Mutations at the interface of a nanobody designed against RsfS

The starting design was a nanobody that set all three CDR loops and part of its framework against the ribosomal silencing factor RsfS from Bacillota. Every structure here was computed, and every verdict on binding came from a prediction about the interface, with nothing measured.

Target sequence: MDKLKTIVKVLDEKLAEDIVVIDMSIDSPICDYFVIASASNERLLLALKDHIEDACNKERYYVKNIEGRKNCKWILMDYGDIVVHLFDPEERKNYGIEKLWSDKPFVQVEDIL

Starting nanobody, numbered sequentially along the chain: ELQLVESGGGLVQAGGSLTVSCAASGRDVRPLLLGWSRQAPGKERELVAGIILGIFINYADTVKGRFTISRDNAKNTLYLQMNSLKPEDTAMYYCAAHAVVDEDTTDLYWGQGTQVTVSG

The predicted pose of the binder on its target:
């Protein structure tokens, strides 16, 4: 299973909120996708991070770096060609990352699953 | 404690240019995002330029091609070069840092803002 589907399937199955996939490949030779999702509290954010890591490890997709493991409102998981952003909903609104990159193609989640 | 101080705001004519700066002082941190937000009177704050992981740079559509974000690591300073300014760019400009501080904790830091006013 490809890496993008592995990550997005976990987010969908674990009921992450507002899953957005942005095609970054036009602007970056090393990153193909930002994957953005939310969960309502910090414990749920950490659980999503753990589930993604577990599913990816089973497929032998190893994370290069994870930031924001404690007191987290934004967790970043760097898988090289995919960067996963897990946000508290309020913090997601404050950063506006998907608005800032809104000129990039969005990939429909149903086309990935 | 990390402190962010903006400077360089002022009054400028439409079509002109201005650079705002954000000096970071206090503890060293590992930034996940460095960015500039702005808030015009009666409007919500909006992120207009950002750097994620030090390498992913993008801009809001309203400023793309006119604004350039950059960082001087030696001076621990973030810049926003604003060209071809329009009256619609009038706002208080805030720098933002979302950074890893200790024991893998992340916090969001804002400066106090610097006013940019574009006339004409």

CDR2 lay on a hydrophobic patch of the target that included F34, V83, I97 and W101. CDR1 and CDR3 shared the target's W74 and Y95, while CDR3 also followed its charged stretch from E67 to K70.

The first candidate combined G50M, F56I and V100L. In the parent, G50 grazed target L100 and W101, F56 rested on target C31, F34 and V83, and V100 met target E67. The combination was predicted to bind worse. It gave no reliable pose, and the loss could not be assigned to any one mutation.

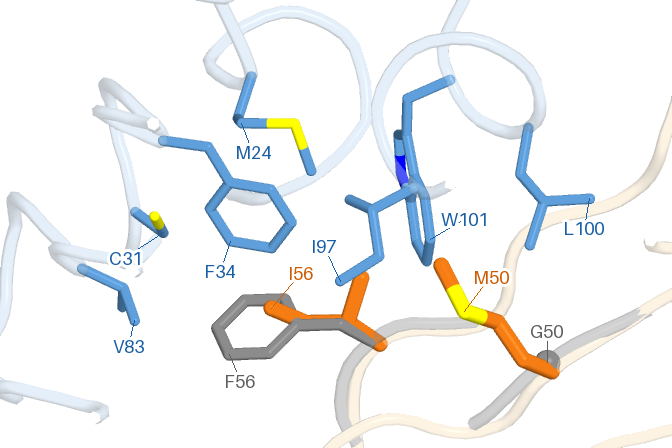
F56I and G50M are overlaid on the parent's pose near target F34, L100 and W101, with old side chains gray, new ones orange and target residues blue. Throughout, dashed lines are the polar contacts of just the one model drawn; the description keeps to bonds found in a majority of the models.

D104G removed a CDR3 aspartate that formed a salt bridge with target R69 and backbone hydrogen bonds with R69 and K70. The mutation was predicted to diminish binding. No dependable structure emerged, but glycine would forfeit the charge pair and may have loosened the loop.

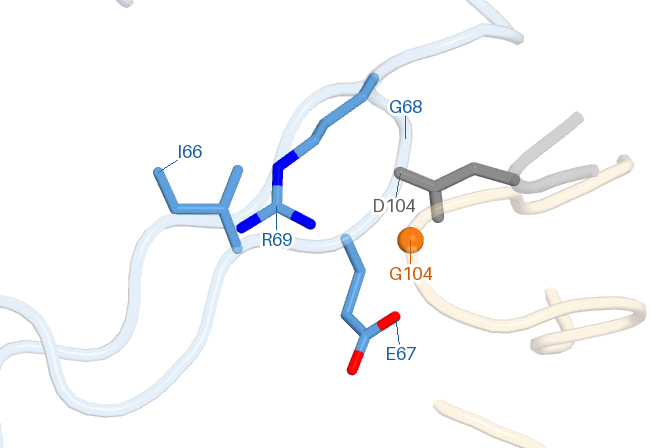
D104G is shown beside target E67, G68 and R69.

Next, L33F was paired with N58E. L33 had leaned on target W74 and Y95, while N58 touched target W101 and hydrogen-bonded to D103 and the L100 backbone. By the model, this candidate was less likely to bind, and its placement was uncertain. A glutamate near target D103 may have been repelled, though the pairing left that unproven.

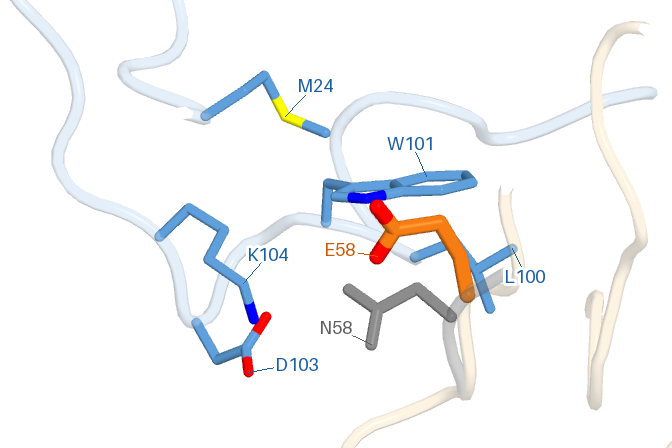
N58E is overlaid on the parent's pose near target L100, W101 and D103.

I52N altered a CDR2 isoleucine nestled among target F34, H85, I97 and W101. It was predicted to be damaging. The model could not place the nanobody with confidence; a polar amide probably made a poor partner for these largely nonpolar neighbors.

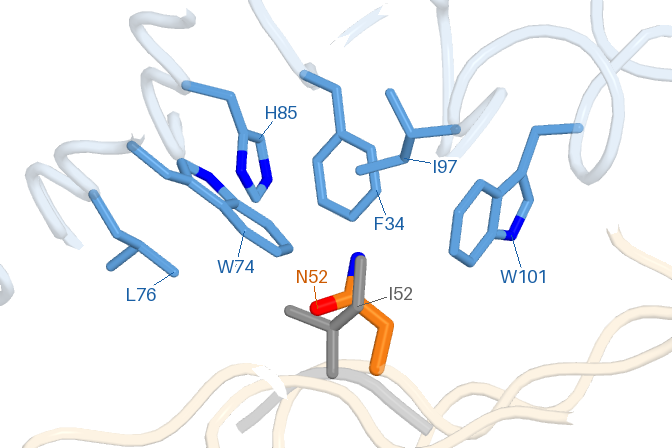
I52N is shown among target F34, H85, I97 and W101.

G50V added a branched side chain where the binder had only brushed target L100 and W101. Predicted binding diminished, and no clear pose resulted. Together with the earlier methionine, this suggested that there was little room at position 50.

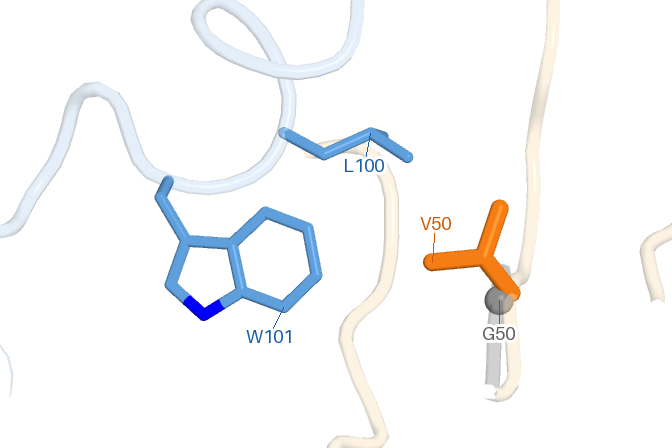
G50V is shown next to target L100 and W101.

F56I was then tried alone, replacing the ring that lay against target C31, F34 and V83. The candidate was predicted to bind worse. There was no trustworthy pose to inspect, but since isoleucine is also hydrophobic, the ring's reach or flat shape seemed to matter.

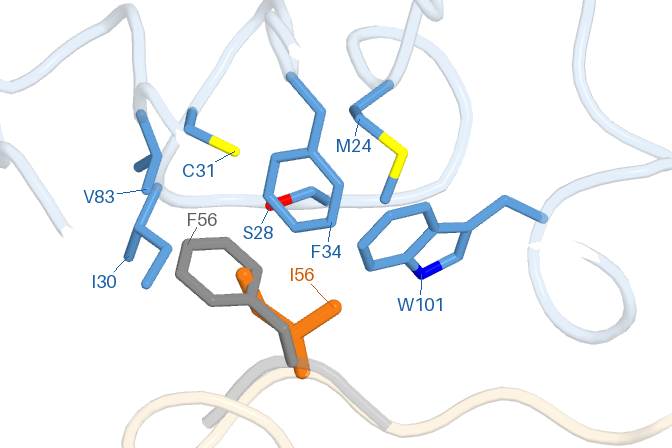
F56I is shown with target C31, F34 and V83.

I52S and D104G together changed the isoleucine beside target F34 and W101 and the aspartate paired with target R69. The model rated the pair less likely to bind and found no convincing placement. This agreed with the single mutations at both sites, and plausibly reflected lost hydrophobic packing and a lost salt bridge.

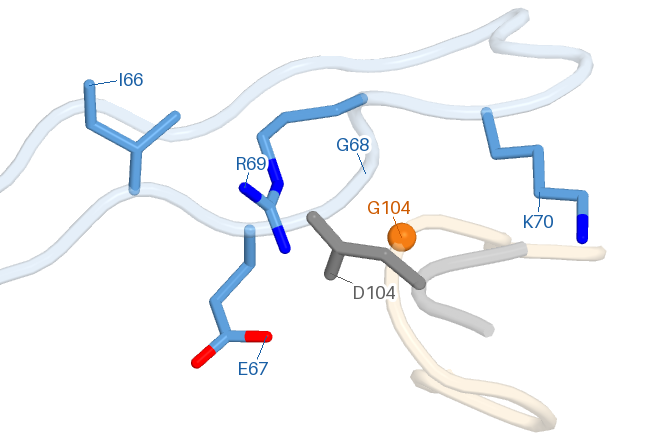
D104G is shown near target E67, R69 and K70.

L108S exchanged a CDR3 leucine that sat against target E91 and Y95. It was predicted to boost binding greatly, and this candidate became the parent. The serine hydrogen-bonded to both residues. A small hydroxyl group likely suited the carboxylate and the tyrosine hydroxyl better than a leucine side chain, which could cover them but offer no polar partner.

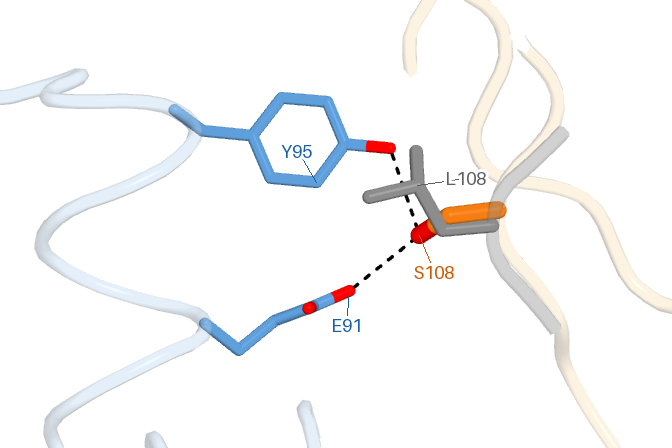
L108S is shown with target E91 and Y95.

On that background came L33F and I52L. In the parent, L33 touched target W74 and Y95, and I52 touched target H85, I97 and W101. The candidate was predicted to bind far better, and both mutations were carried forward. F33 kept the old contacts and reached target I97, while L52 settled against target F34, W74 and H85. Elsewhere, binder D107 gained a hydrogen bond to target N71, and binder L32 took over from L53 against target L76. The hydrophobic center probably fitted more closely, although neither mutation could be credited alone. The result also cast suspicion on N58E in the earlier pairing with L33F.

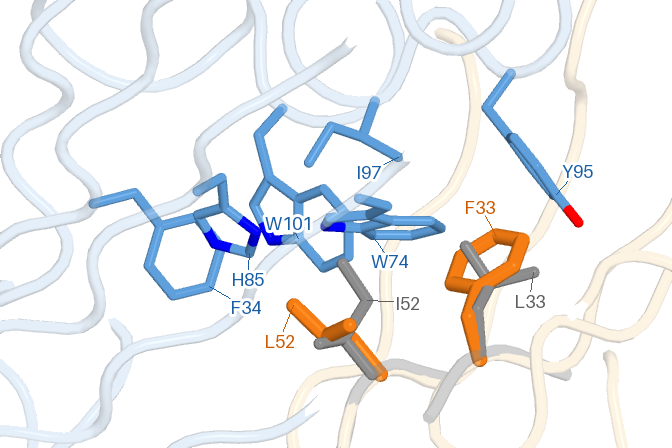
I52L and L33F are shown among target F34, W74, H85, Y95 and I97.

N58Y put a ring in place of the asparagine that touched target W101 and hydrogen-bonded to D103 and the L100 backbone. The mutation was predicted to be severely damaging. Tyrosine contacted target M24, L100 and W101 and hydrogen-bonded to W101, but the asparagine's bonds disappeared and binder L53 left target V83. The added bulk may have disturbed how CDR2 sat.

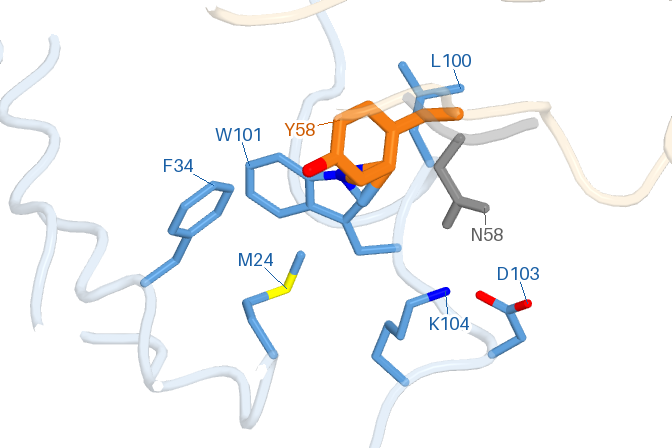
N58Y is shown near target M24, L100, W101 and D103.

Another candidate changed CDR2 with F56Y, N58G and Y59V. F56 had rested on target C31, F34 and W101, N58 still bonded to target L100 and D103, and Y59 only skimmed L100. Predicted to bind better, it became the new parent. Y56 stayed on target C31 and F34, G58 made little contact, and V59 formed a backbone-to-backbone hydrogen bond with target L100. Binder F33 also reached that leucine, and binder L52 traded target W74 for W101. Glycine may have let the two backbones draw together, but the mutations were not tested separately.

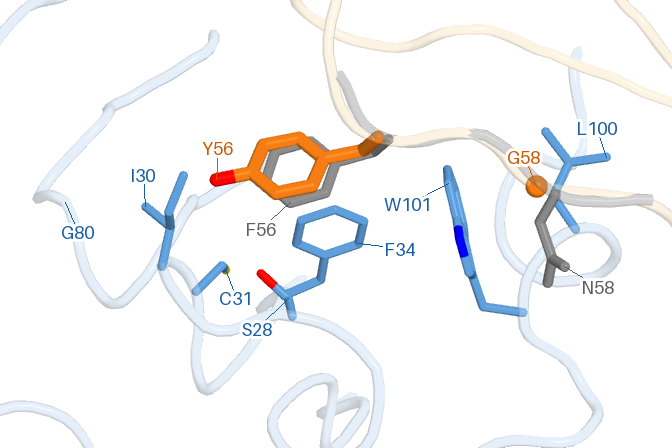
F56Y and N58G are shown with target C31, F34, L100 and W101.

G50T, A97Y and D104E arrived together. G50 had lain just within reach of target L100, the A97 backbone hydrogen-bonded to target Y95, and D104 held target R69 and K70. By the model, the candidate was far less likely to bind. T50 pressed on target L100 and W101, Y97 lost the bond to Y95, and E104 kept its backbone bonds without the salt bridge. Binder F33 and V59 also lost their holds on target L100. Crowding at position 50 was a plausible cause, though any of the mutations could have contributed.

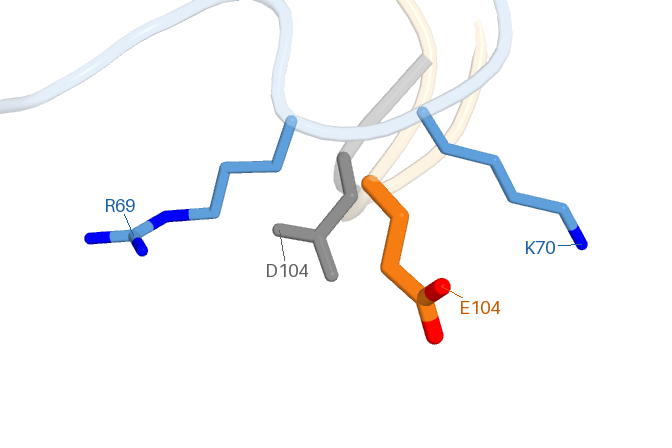
D104E is shown beside target R69 and K70.

G58F and T105D changed a glycine in light contact with target L100 and W101 and a threonine lying against target K70. The pair was predicted to diminish binding sharply. D105 still touched K70, and F58 met target F34, L100 and W101. However, the backbone hydrogen bonds from binder I57 to target W101 and from binder V59 to target L100 were gone. Given the result with N58Y, the ring at position 58 was the likelier cause, perhaps by wedging the chains apart.

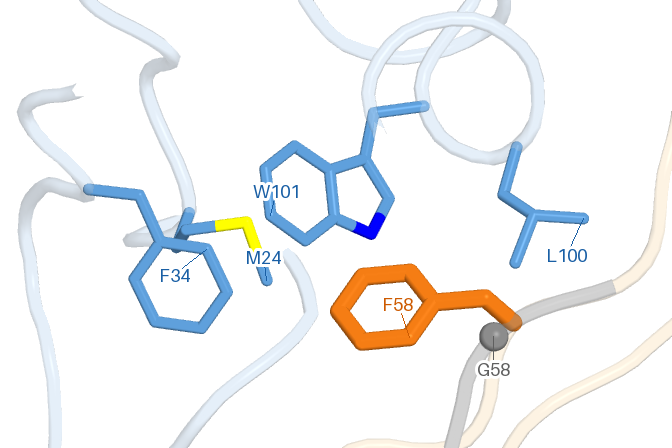
G58F is shown near target F34, L100 and W101.

L52M placed a longer, more flexible side chain where leucine touched target F34, H85 and W101. It was predicted to be tolerated, with binding about unchanged, and the parent was retained. Methionine kept those contacts and added target W74 and I97. The site appeared to accept several hydrophobic shapes without necessarily rewarding wider contact.

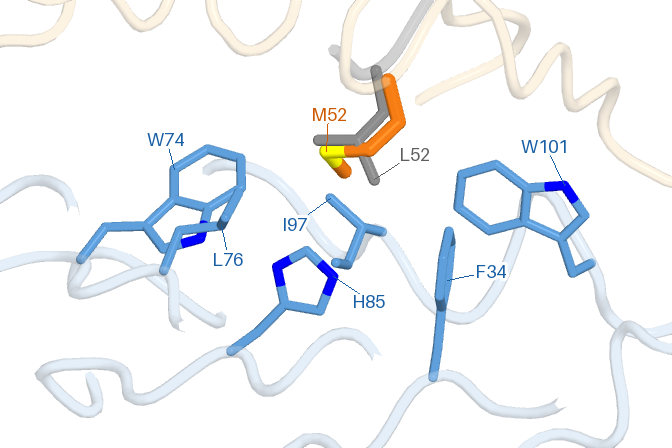
L52M is shown among target F34, W74, H85, I97 and W101.

G50I, on its own, replaced the glycine at the edge of target L100. This candidate was predicted to bind far worse. Isoleucine lay against target L100 and W101, but the backbone bonds of binder V59 and A97 were lost, as was the contact between binder F33 and target L100. As with threonine, the side chain seemed to act as a spacer that held its neighbors off the target.

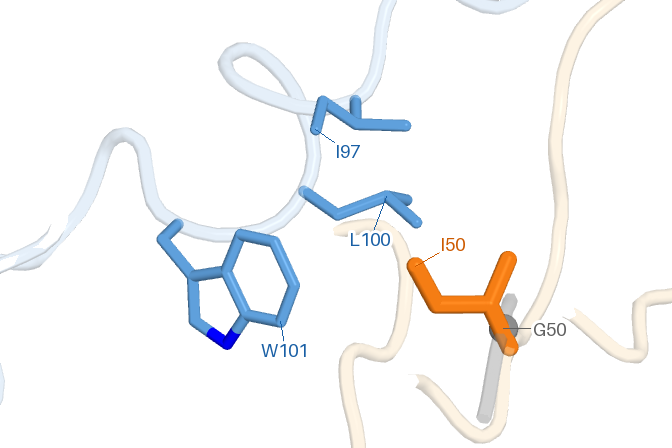
G50I is shown next to target I97, L100 and W101.

D107S shortened a CDR3 residue that hydrogen-bonded to target N71. The model found the candidate about as likely to bind as the parent, and the mutation was not kept. Serine made no persistent target contact, and binder T105 came away from target K70, which suggested that neither interaction contributed much.

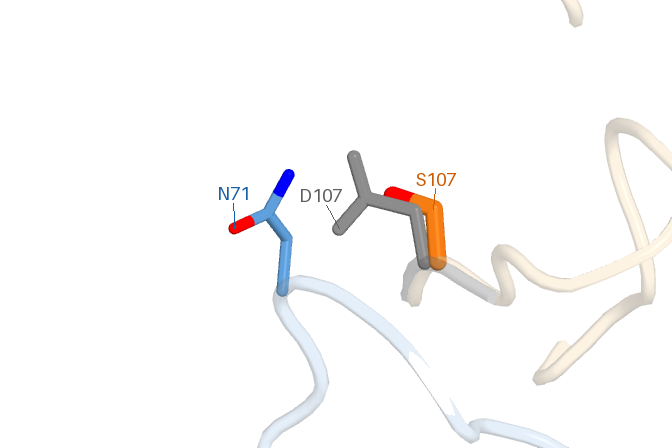
D107S is shown with target N71.

The best design overall carried L33F, I52L, F56Y, N58G, Y59V and L108S. It was predicted to bind far better than the starting nanobody, with a confidently modelled interface.

Final sequence: ELQLVESGGGLVQAGGSLTVSCAASGRDVRPLFLGWSRQAPGKERELVAGILLGIYIGVADTVKGRFTISRDNAKNTLYLQMNSLKPEDTAMYYCAAHAVVDEDTTDSYWGQGTQVTVSG

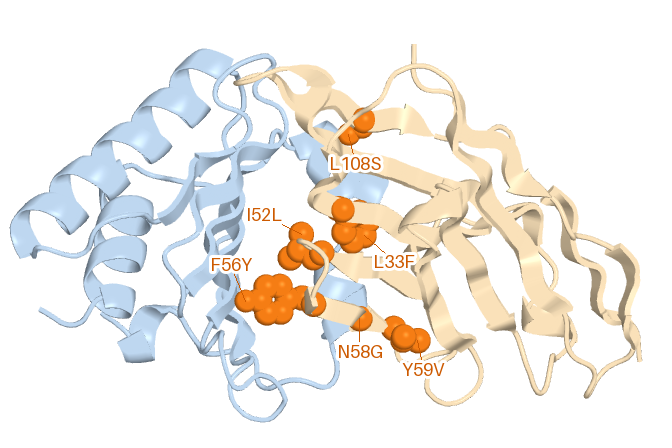
The whole final complex is shown with the target pale blue, the binder pale orange and the side chains that differ from the start as orange spheres.

The predictions favored a hydrophobic center, with binder F33 against target W74, Y95, I97 and L100, leucine or methionine at binder position 52 against target F34, H85 and W101, and an aromatic ring at binder position 56 over target C31 and F34. They also favored glycine at binder positions 50 and 58, the latter tested only in combination, apparently so that the CDR2 backbone could bond to target L100 and W101. In CDR3, they favored keeping D104 paired with target R69 and placing serine at 108 beside target E91 and Y95, the clearest gain from a single mutation. Binder position 107 accepted either aspartate or serine. The changes to avoid, by the model, were small polar residues at 52, loss of the ring at 56, glycine at 104, and bulk at 50 or 58, where larger side chains gained contacts of their own at the cost of existing hydrogen bonds.